The target is a GIY-YIG domain-containing protein from Pseudomonadota.

Target sequence: MANEDRIIAVYMMANRKQGALYTGVTSHLVQRVWQHREGIFGGFTQKYGCKTLVWYELHDEISTAIAREKSLKSYRRKNKINLITERNPDWKDLWFEITG

Starting nanobody, numbered sequentially along the chain: QVQLVESGGGLVRTGGSLRLSCAASGSISKDSLSKWYRQAPGLQREWIATIFPDGSTKYASSVEGRFTGSRENEETVYLYLNNLEPEDTAVYYCEVMDLLTGVTYWGQGTQVTVSS

This is the structural model for those sequences.
């Protein structure tokens, strides 16, 4: 049997602990994070080497995820860092968590 | 369309070893995740291993150090089960996710039974 990888999420990628941050939204979290890790998605994460998934939030519908992404993109950097640190104080790569 | 078939399961005594195979009917993309899961009767399916496109691996804490996964070639993935315990008794499934397409394939499973 074949299924699509459909994990709707808002997420943040980083290049190091408290480094450059990218906020995104996707309906295919595993594929999208893999693309960032391989540097094939392009844009900001390719340019600054943001290959570590440091935060994500699952949603049931893409519309709520898009609204949340818009809200998070208006956050000051300090507040994005606080969100990450609250759930992931060591800024560990969460790739294993979404692929396990 | 790829179809997966697990094999190599069977009855083994505590402390024994088995090699499970996951054979594909076509090529498994090099840009794929290969995973192993198991499901014991009455329990939820448990993830046990992931083999990444670069050949690196990750394991659940319950099997780390005892199980080893590897990709043999474009058609076959292995799971080596060592130092088996009765708690390892389950149906073992392989899963392959093509990271380019997002399509996931499953096998029908192979039974592993560990006797004391």
């Amino acid at each position: 049997m074949a299924n699509e990888d459909r994990i709707i999420a808002v997420y943040m990628m980083a290049n190091r602990k408290q480094g450059a941050l990218y906020t995104g939204v996707t309906s295919h979290l595993v594929q999208r994070v893999w693309q960032h890790r391989e540097g094939i998605f392009g844009g900001f994460t390719q340019k600054y080497g943001c290959k570590t998934l440091v935060w994500y939030e699952l949603h049931d519908e893409i519309s709520t995820a898009i609204a949340r992404e818009k809200s998070l993109k208006s956050y000051r950097r300090k507040n994005k860092i606080n969100l990450i640190t609250e759930r992931n104080p060591d800024w560990k790569d969460l790739w294993f968590e979404i692929t396990g | 369309q790829v179809q997966l078939v697990e094999s190599g399961g069977g009855l083994v005594r505590t402390g024994g070893s088995l090699r499970l195979s996951c054979a594909a009917s076509g090529s498994i993309s090099k840009d794929s995740l290969s995973k192993w899961y198991r499901q014991a009767p009455g329990l939820q399916r448990e993830w046990i291993a992931t083999i990444f496109p670069d050949g690196s691996t990750k394991y659940a804490s319950s099997v780390e150090g005892r199980f080893t996964g590897s990709r043999e070639n474009e058609e076959t993935v292995y799971l080596y089960l060592n130092n088996l315990e009765p708690e390892d008794t389950a149906v073992y499934y392989c899963e392959v996710m093509d990271l380019l397409t997002g399509v996931t394939y499953w096998g029908q499973g192979t039974q592993v039974t560990v006797s004391s």

Every structure and binding outcome here is computed, and none has been measured.

Q: What's the predicted binding outcome of L99Q?

A: A large reduction. In the reference (the best design so far, at this point the starting one), L99 of CDR3 rests against the target's W34 and hydrogen-bonds through its backbone to the target's Q31. The variant has no reliable pose. Glutamine could still make that backbone bond, so the likelier problem is a polar amide replacing a hydrophobic partner for tryptophan.

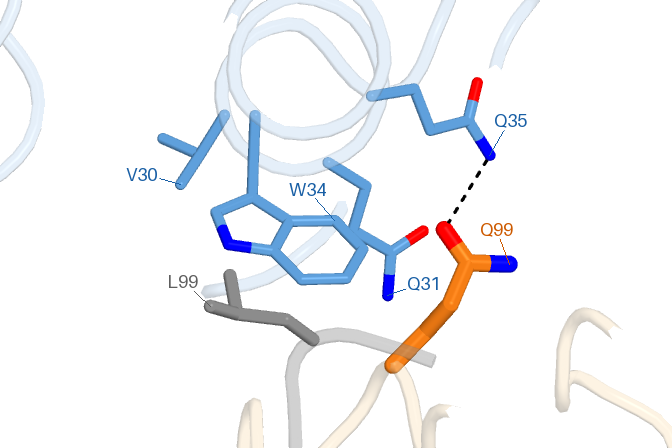
L99Q near the target's V30, Q31, W34 and Q35, with the old side chain gray, the new one orange and target residues blue. In every panel, a dashed line is a polar contact in that particular model; the discussion ignores those that don't recur across predictions.

Q: Is binding predicted to be tighter or looser after K35V?

A: Much looser. The binder's K35, in CDR1, lies against the target's T99 and hydrogen-bonds to its backbone. With valine, the model cannot place the binder confidently. A short, nonpolar side chain offers no hydrogen bond and probably lacks the reach for this contact.

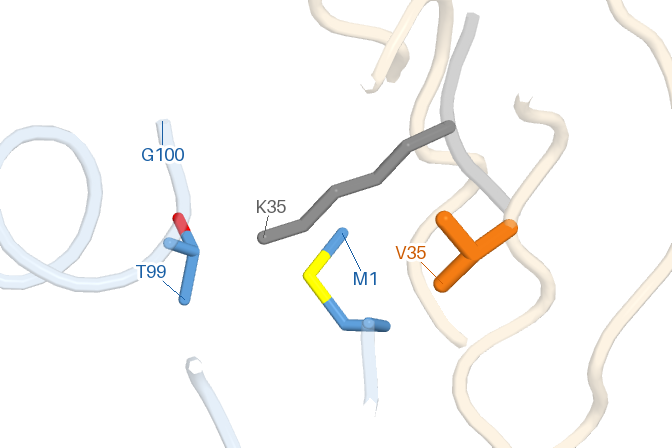
K35V with the target's M1, T99 and G100.

Q: In what direction, if any, would L99Y move predicted binding?

A: Sharply downward. Leucine's contact with the target's W34 again gives way to an uncertain pose. An aromatic ring might seem a natural neighbor for tryptophan, but tyrosine is bulkier and has a polar tip. Taken with L99Q, this suggests a site suited to a compact hydrophobic side chain.

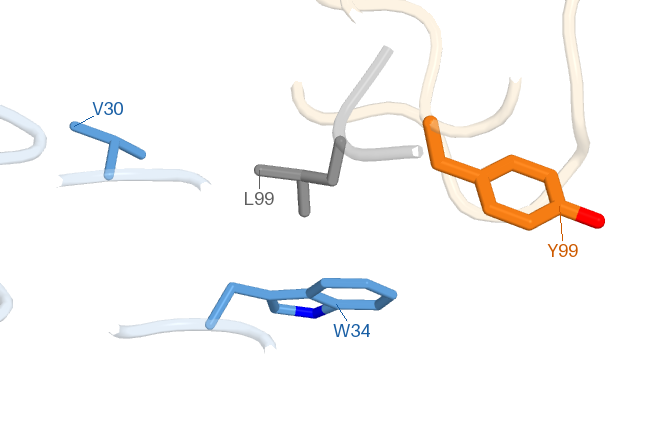
L99Y laid onto the earlier design's pose, beside the target's V30 and W34.

Q: Is the K58M variant expected to be a poorer binder than the reference?

A: Yes, a poorer binder. K58 in CDR2 leans on the target's F96, and no dependable pose emerges with methionine. Methionine is similarly long and flexible, so lysine's positive charge may be what is missed.

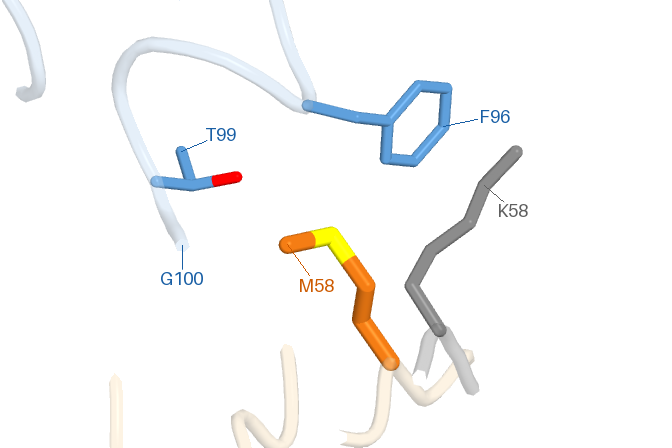
K58M with the target's F96, T99 and G100.

Q: Does F52L leave modelled binding better or worse than the reference?

A: Neither; it looks about equal. F52 in CDR2 touches the target's W95 and T99. Leucine keeps both contacts and adds the target's F96, so a smaller hydrophobic residue appears adequate in this background. The reference keeps F52.

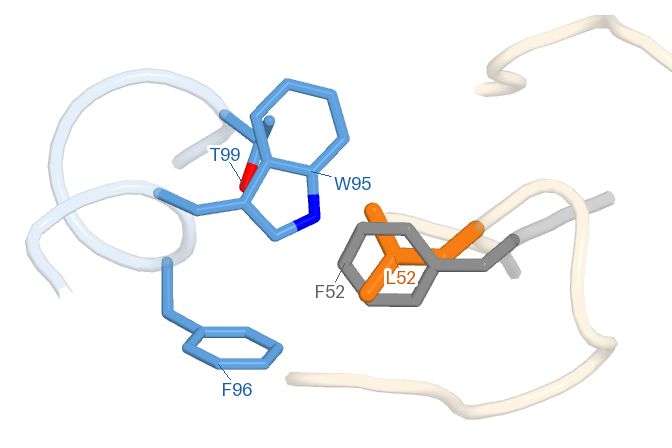
F52L against the target's W95, F96 and T99.

Q: What does T50H/F52V do to predicted binding?

A: It reduces it greatly. In the reference, T50 of CDR2 hydrogen-bonds to the backbone of the target's T99, while F52 covers the target's W95 and T99. The variant finds no convincing pose. Histidine may crowd the bond site and valine may be too short to pack, but their effects cannot be separated.

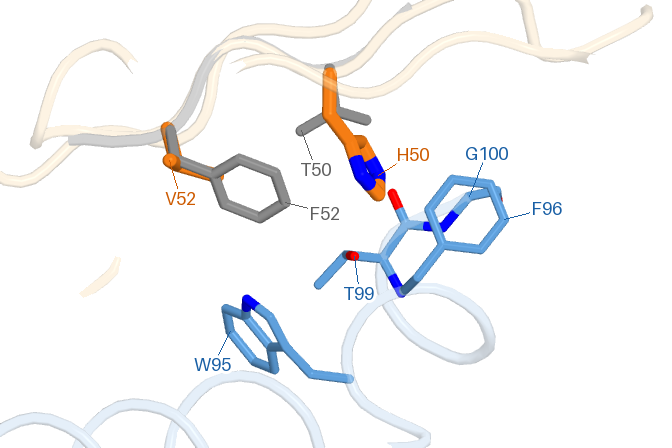
T50H/F52V laid onto the earlier design's pose, with the target's W95, F96, T99 and G100.

Q: Tighter or looser predicted binding after K58R?

A: Tighter. Arginine sits against the target's F96 just as lysine does, so the contacts alone don't explain the gain. Its flat, positively charged guanidinium group may make a better partner for the aromatic ring. The reference now carries K58R.

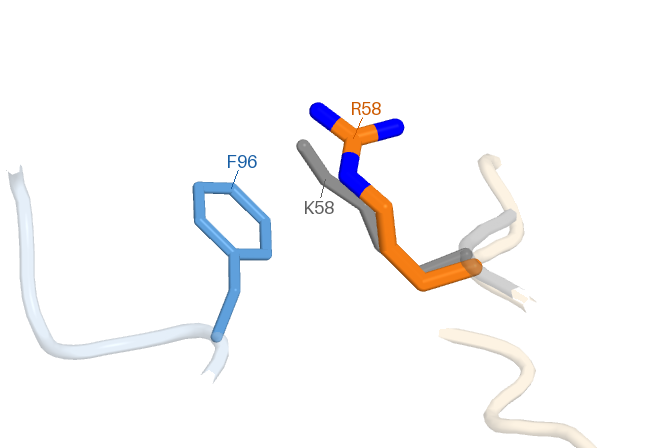
K58R beside the target's F96.

Q: Which way, if any, would R58F/G102S move modelled binding?

A: Far downward. The reference has R58 on the target's F96, and G102 of CDR3 in a backbone-to-backbone hydrogen bond with the target's D5. The variant cannot be placed with confidence. It loses both a positive charge and glycine's flexibility, and this result alone cannot say which matters.

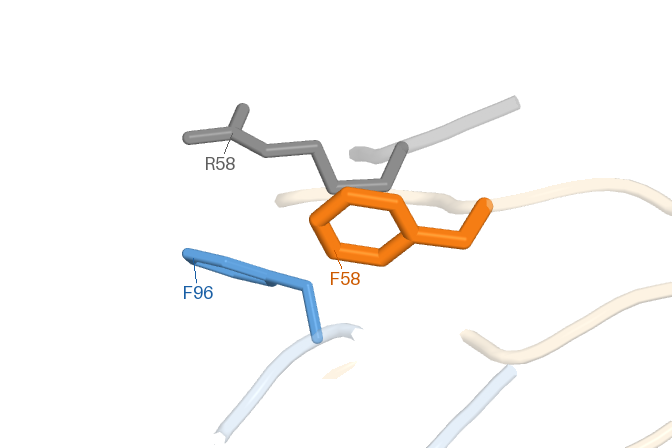
The R58F substitution of this variant, beside the target's F96.

Q: Is L100P/G102L predicted to be a poorer binder than the reference?

A: Yes, a far poorer one. The binder's L100, in CDR3, touches the target's W34 and makes a backbone hydrogen bond to the target's Q31, while G102 pairs with the target's D5. No reliable pose remains. Proline restricts the backbone and has no amide hydrogen to donate, and leucine adds bulk at 102, so either could upset the loop.

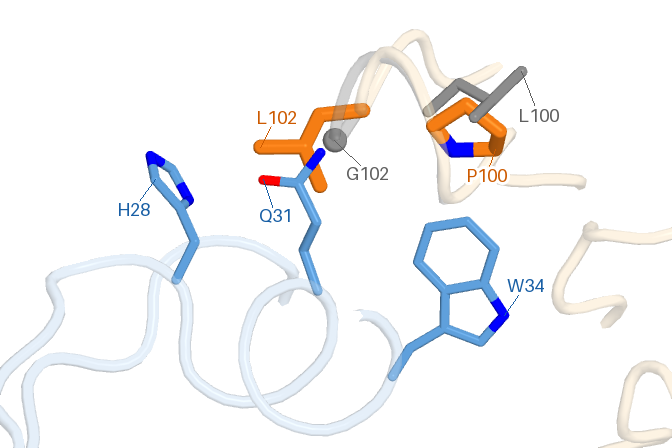
L100P/G102L with the target's H28, Q31 and W34.

Q: Would R58V leave the binder better or worse in the predictions?

A: Much worse. Arginine's contact with the target's F96 gives way to an unsettled pose. Valine is short and uncharged, and with methionine also falling behind, hydrophobicity alone seems insufficient here.

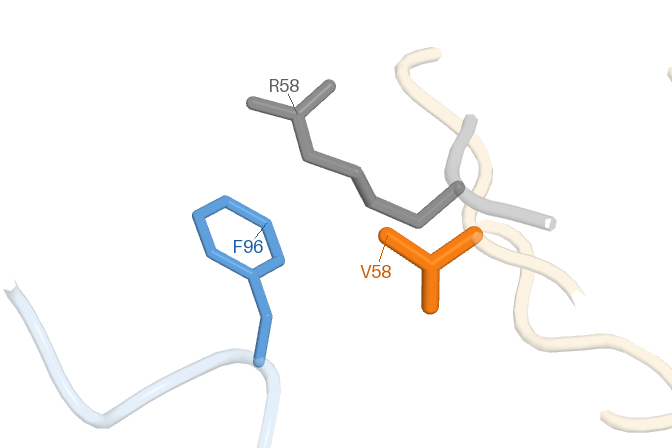
R58V beside the target's F96.

Q: What's the computed binding outcome of D31Y?

A: No meaningful shift. The binder's D31, in CDR1, touches the target's W34, and tyrosine does the same. Trading a carboxylate for a ring beside tryptophan is chemically reasonable, but it brings no new partner, and the reference keeps D31.

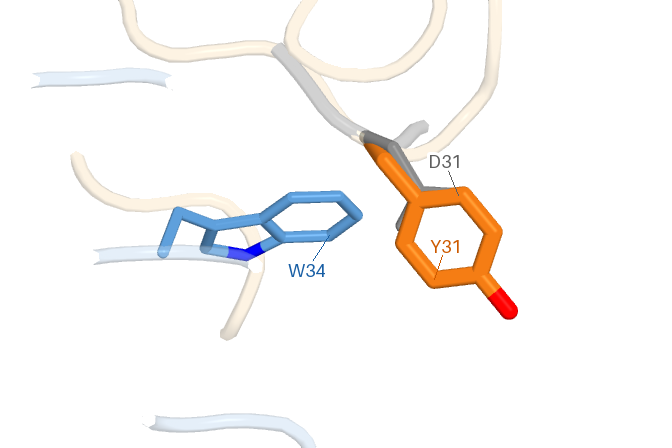
D31Y beside the target's W34.

Q: Does G102S make predicted binding tighter or looser?

A: Tighter. Serine preserves glycine's backbone pairing with the target's D5, adds a side-chain hydrogen bond to that residue's backbone, and nestles against the target's H28 and Q31. A small hydroxyl-bearing side chain apparently fills a polar space that glycine leaves empty. This also points to R58F as the likely liability in R58F/G102S. G102S joins K58R in the reference.

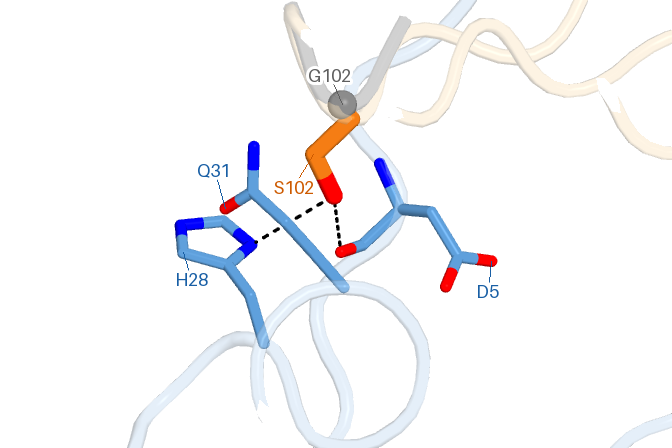
G102S among the target's D5, H28 and Q31.

Q: In what direction, if any, is M97K expected to move binding?

A: Steeply downward. M97 in CDR3 packs against the target's D5 and V30, and lysine leaves the model without a trustworthy pose. A nearby aspartate might look inviting for a positive charge, but the site probably needs nonpolar packing against the valine, where burying a charge would be costly.

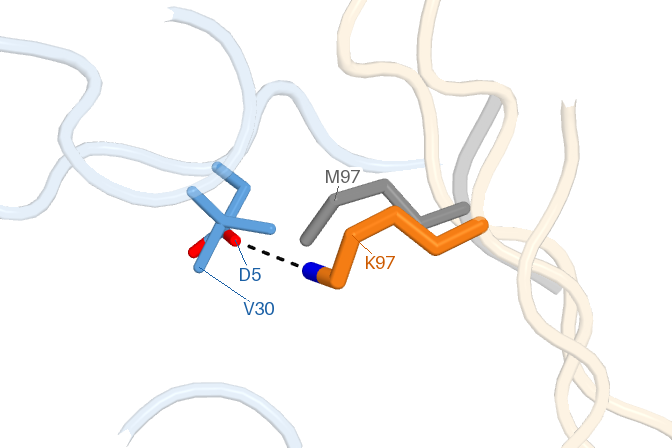
M97K with the target's D5 and V30.

Q: With R58 and S102 in place, is F52L predicted to be a poorer binder than the reference?

A: Yes, a poorer binder. F52 now reaches the target's W95, F96 and T99, and leucine keeps only W95 and T99. The binder's M97 and L99 gain packing against the target's Q31, but L99 and L100 lose their backbone hydrogen bonds to it, and the binder's K35 loses its bond to the target's T99. The smaller side chain may let the binder shift. A substitution that is neutral in one background can be costly in another.

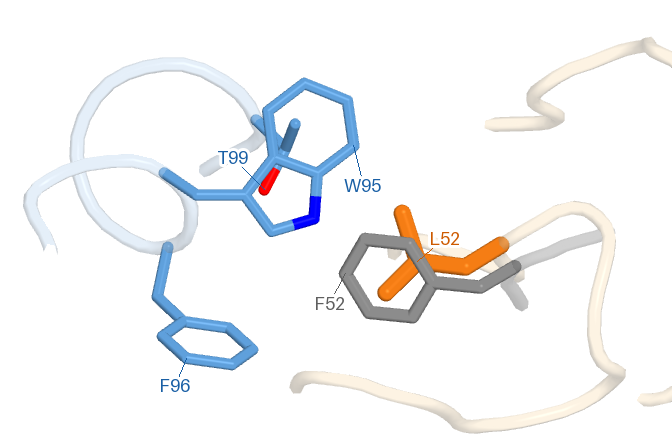
F52L with the target's W95, F96 and T99.

Q: Is modelled binding better or worse with D31Y/S32T?

A: Better. Y31 touches the target's W34 as aspartate does, and binder position 32, also in CDR1, has no consistent target contact as serine or threonine. The new contacts are elsewhere: the binder's L33 meets the target's W95, and its M97 meets the target's Q31. The pair may subtly reseat the loop. D31Y alone was neutral, but that was before G102S, so neither substitution can take sole credit. Both enter the reference.

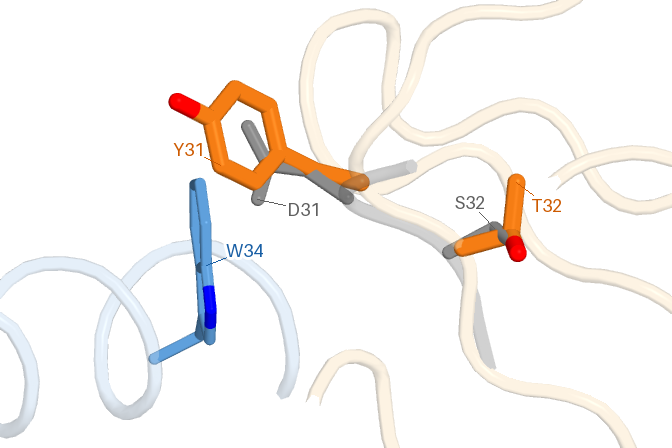
D31Y/S32T near the target's W34.

Q: What's the predicted binding outcome of R58F on its own?

A: A reduction. Phenylalanine keeps arginine's contact with the target's F96 and adds the target's T99 and G100, while the binder's M97 loses touch with the target's Q31. Touching more residues need not help. As with methionine and valine, the missing positive charge is a plausible cause.

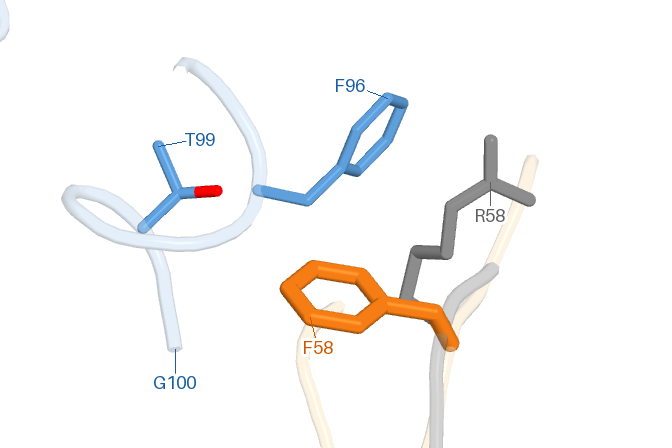
R58F against the target's F96, T99 and G100.

Q: Tighter or looser computed binding after T104D/Y105F?

A: Looser. In the reference, these CDR3 residues follow the target's N-terminal strand, with T104 pairing backbones with N3 and Y105 resting on A2. D104 hydrogen-bonds to the target's Q31 instead, and F105 makes no lasting contact.

Elsewhere, the binder's M97 leaves the target's D5 and Q31, the binder's L99 trades its backbone bond to Q31 for packing, and the binder's K35 gains a bond to the backbone of the target's G100. The loop seems to slip off the strand, perhaps because the new aspartate is repelled by the target's D5, though either substitution could be responsible.

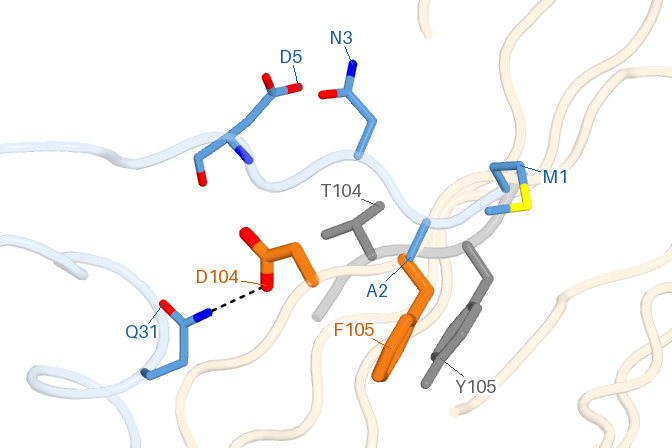
T104D/Y105F with the target's M1, A2, N3, D5 and Q31.

Q: Which way, if any, does M97L move predicted binding?

A: Upward. Leucine keeps methionine's contacts with the target's D5 and V30 and gives up the one with Q31. Meanwhile, the binder's T104 gains a side-chain hydrogen bond to the backbone of the target's N3 and packs against D5. A shorter, branched hydrophobic residue may let CDR3 settle closer to the strand, and it fits the nonpolar preference suggested by M97K. The reference takes on M97L.

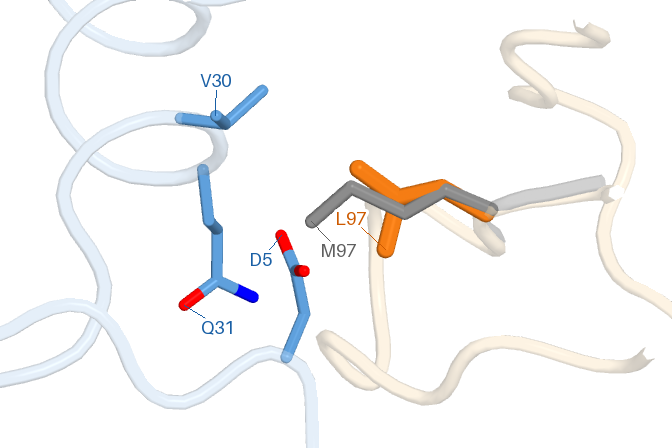
M97L with the target's D5, V30 and Q31.

Q: Is the R58P variant modelled as a poorer binder than the reference?

A: Yes, a much poorer binder. Arginine lies on the target's F96, whereas proline has no steady partner. The binder's L33 also leaves the target's W95, and T104 swaps its side-chain bond to the target's N3 and its packing on D5 for a hydrogen bond to D5. Framework residue W106 gains packing on the target's M1 and A2, which does not make up the loss. Proline lacks both reach and charge, and may also distort the local backbone.

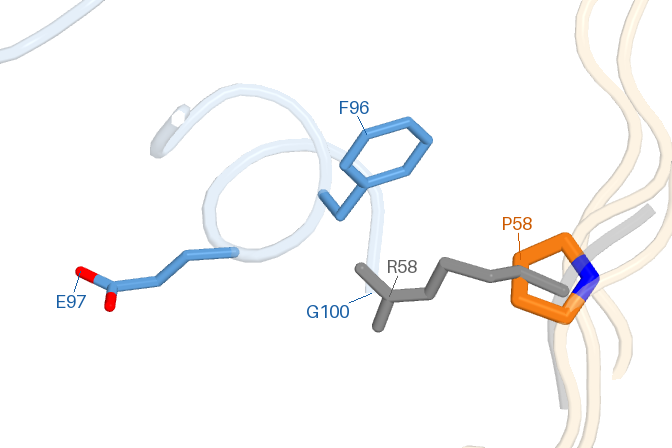
R58P near the target's F96, E97 and G100.

The best design overall carries D31Y/S32T/K58R/M97L/G102S. It is predicted to bind far better than the starting nanobody, with a confidently modelled interface.

Final sequence: QVQLVESGGGLVRTGGSLRLSCAASGSISKYTLSKWYRQAPGLQREWIATIFPDGSTRYASSVEGRFTGSRENEETVYLYLNNLEPEDTAVYYCEVLDLLTSVTYWGQGTQVTVSS

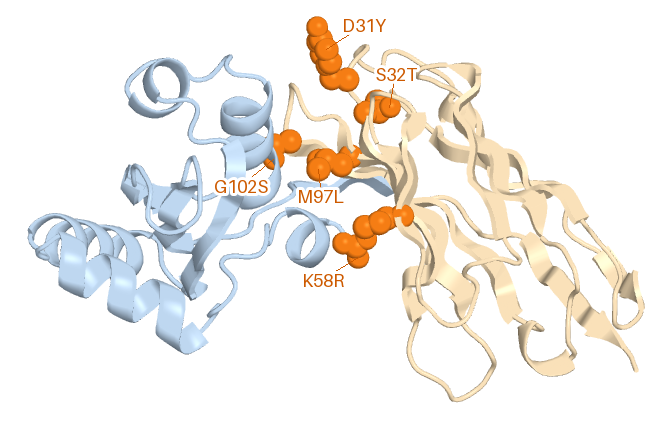
The whole final complex, with the target pale blue, the binder pale orange and the side chains that differ from the start as orange spheres.

So what does this target want? Along its N-terminal strand, the predictions favor backbone pairing: the binder's W106 with M1, T104 with N3 and S102 with D5, with the binder's Y105 resting on A2. A small polar residue suits position 102, where serine in the final design also hydrogen-bonds to the target's H28.

On the helix bearing the target's V30, Q31 and W34, the predictions favor compact hydrophobic side chains. The binder's L97 covers V30, while its L99 and L100 pack on W34 and bond through their backbones to Q31. The binder's Y31 also meets W34, though its predicted benefit appears only alongside T32.

At the target's C-terminal W95, F96 and T99, the favored arrangement is phenylalanine at binder position 52, supported by L33, with the binder's K35 against T99 and T50 bonding to its backbone. Position 58 does best with a long, positively charged side chain against F96, arginine ahead of lysine.

The predictions argue against uncharged residues at binder position 58, lysine at 97, polar or bulky replacements at 99, and shortening K35 to valine. T50H/F52V, L100P/G102L and T104D/Y105F are also disfavored, though only as pairs.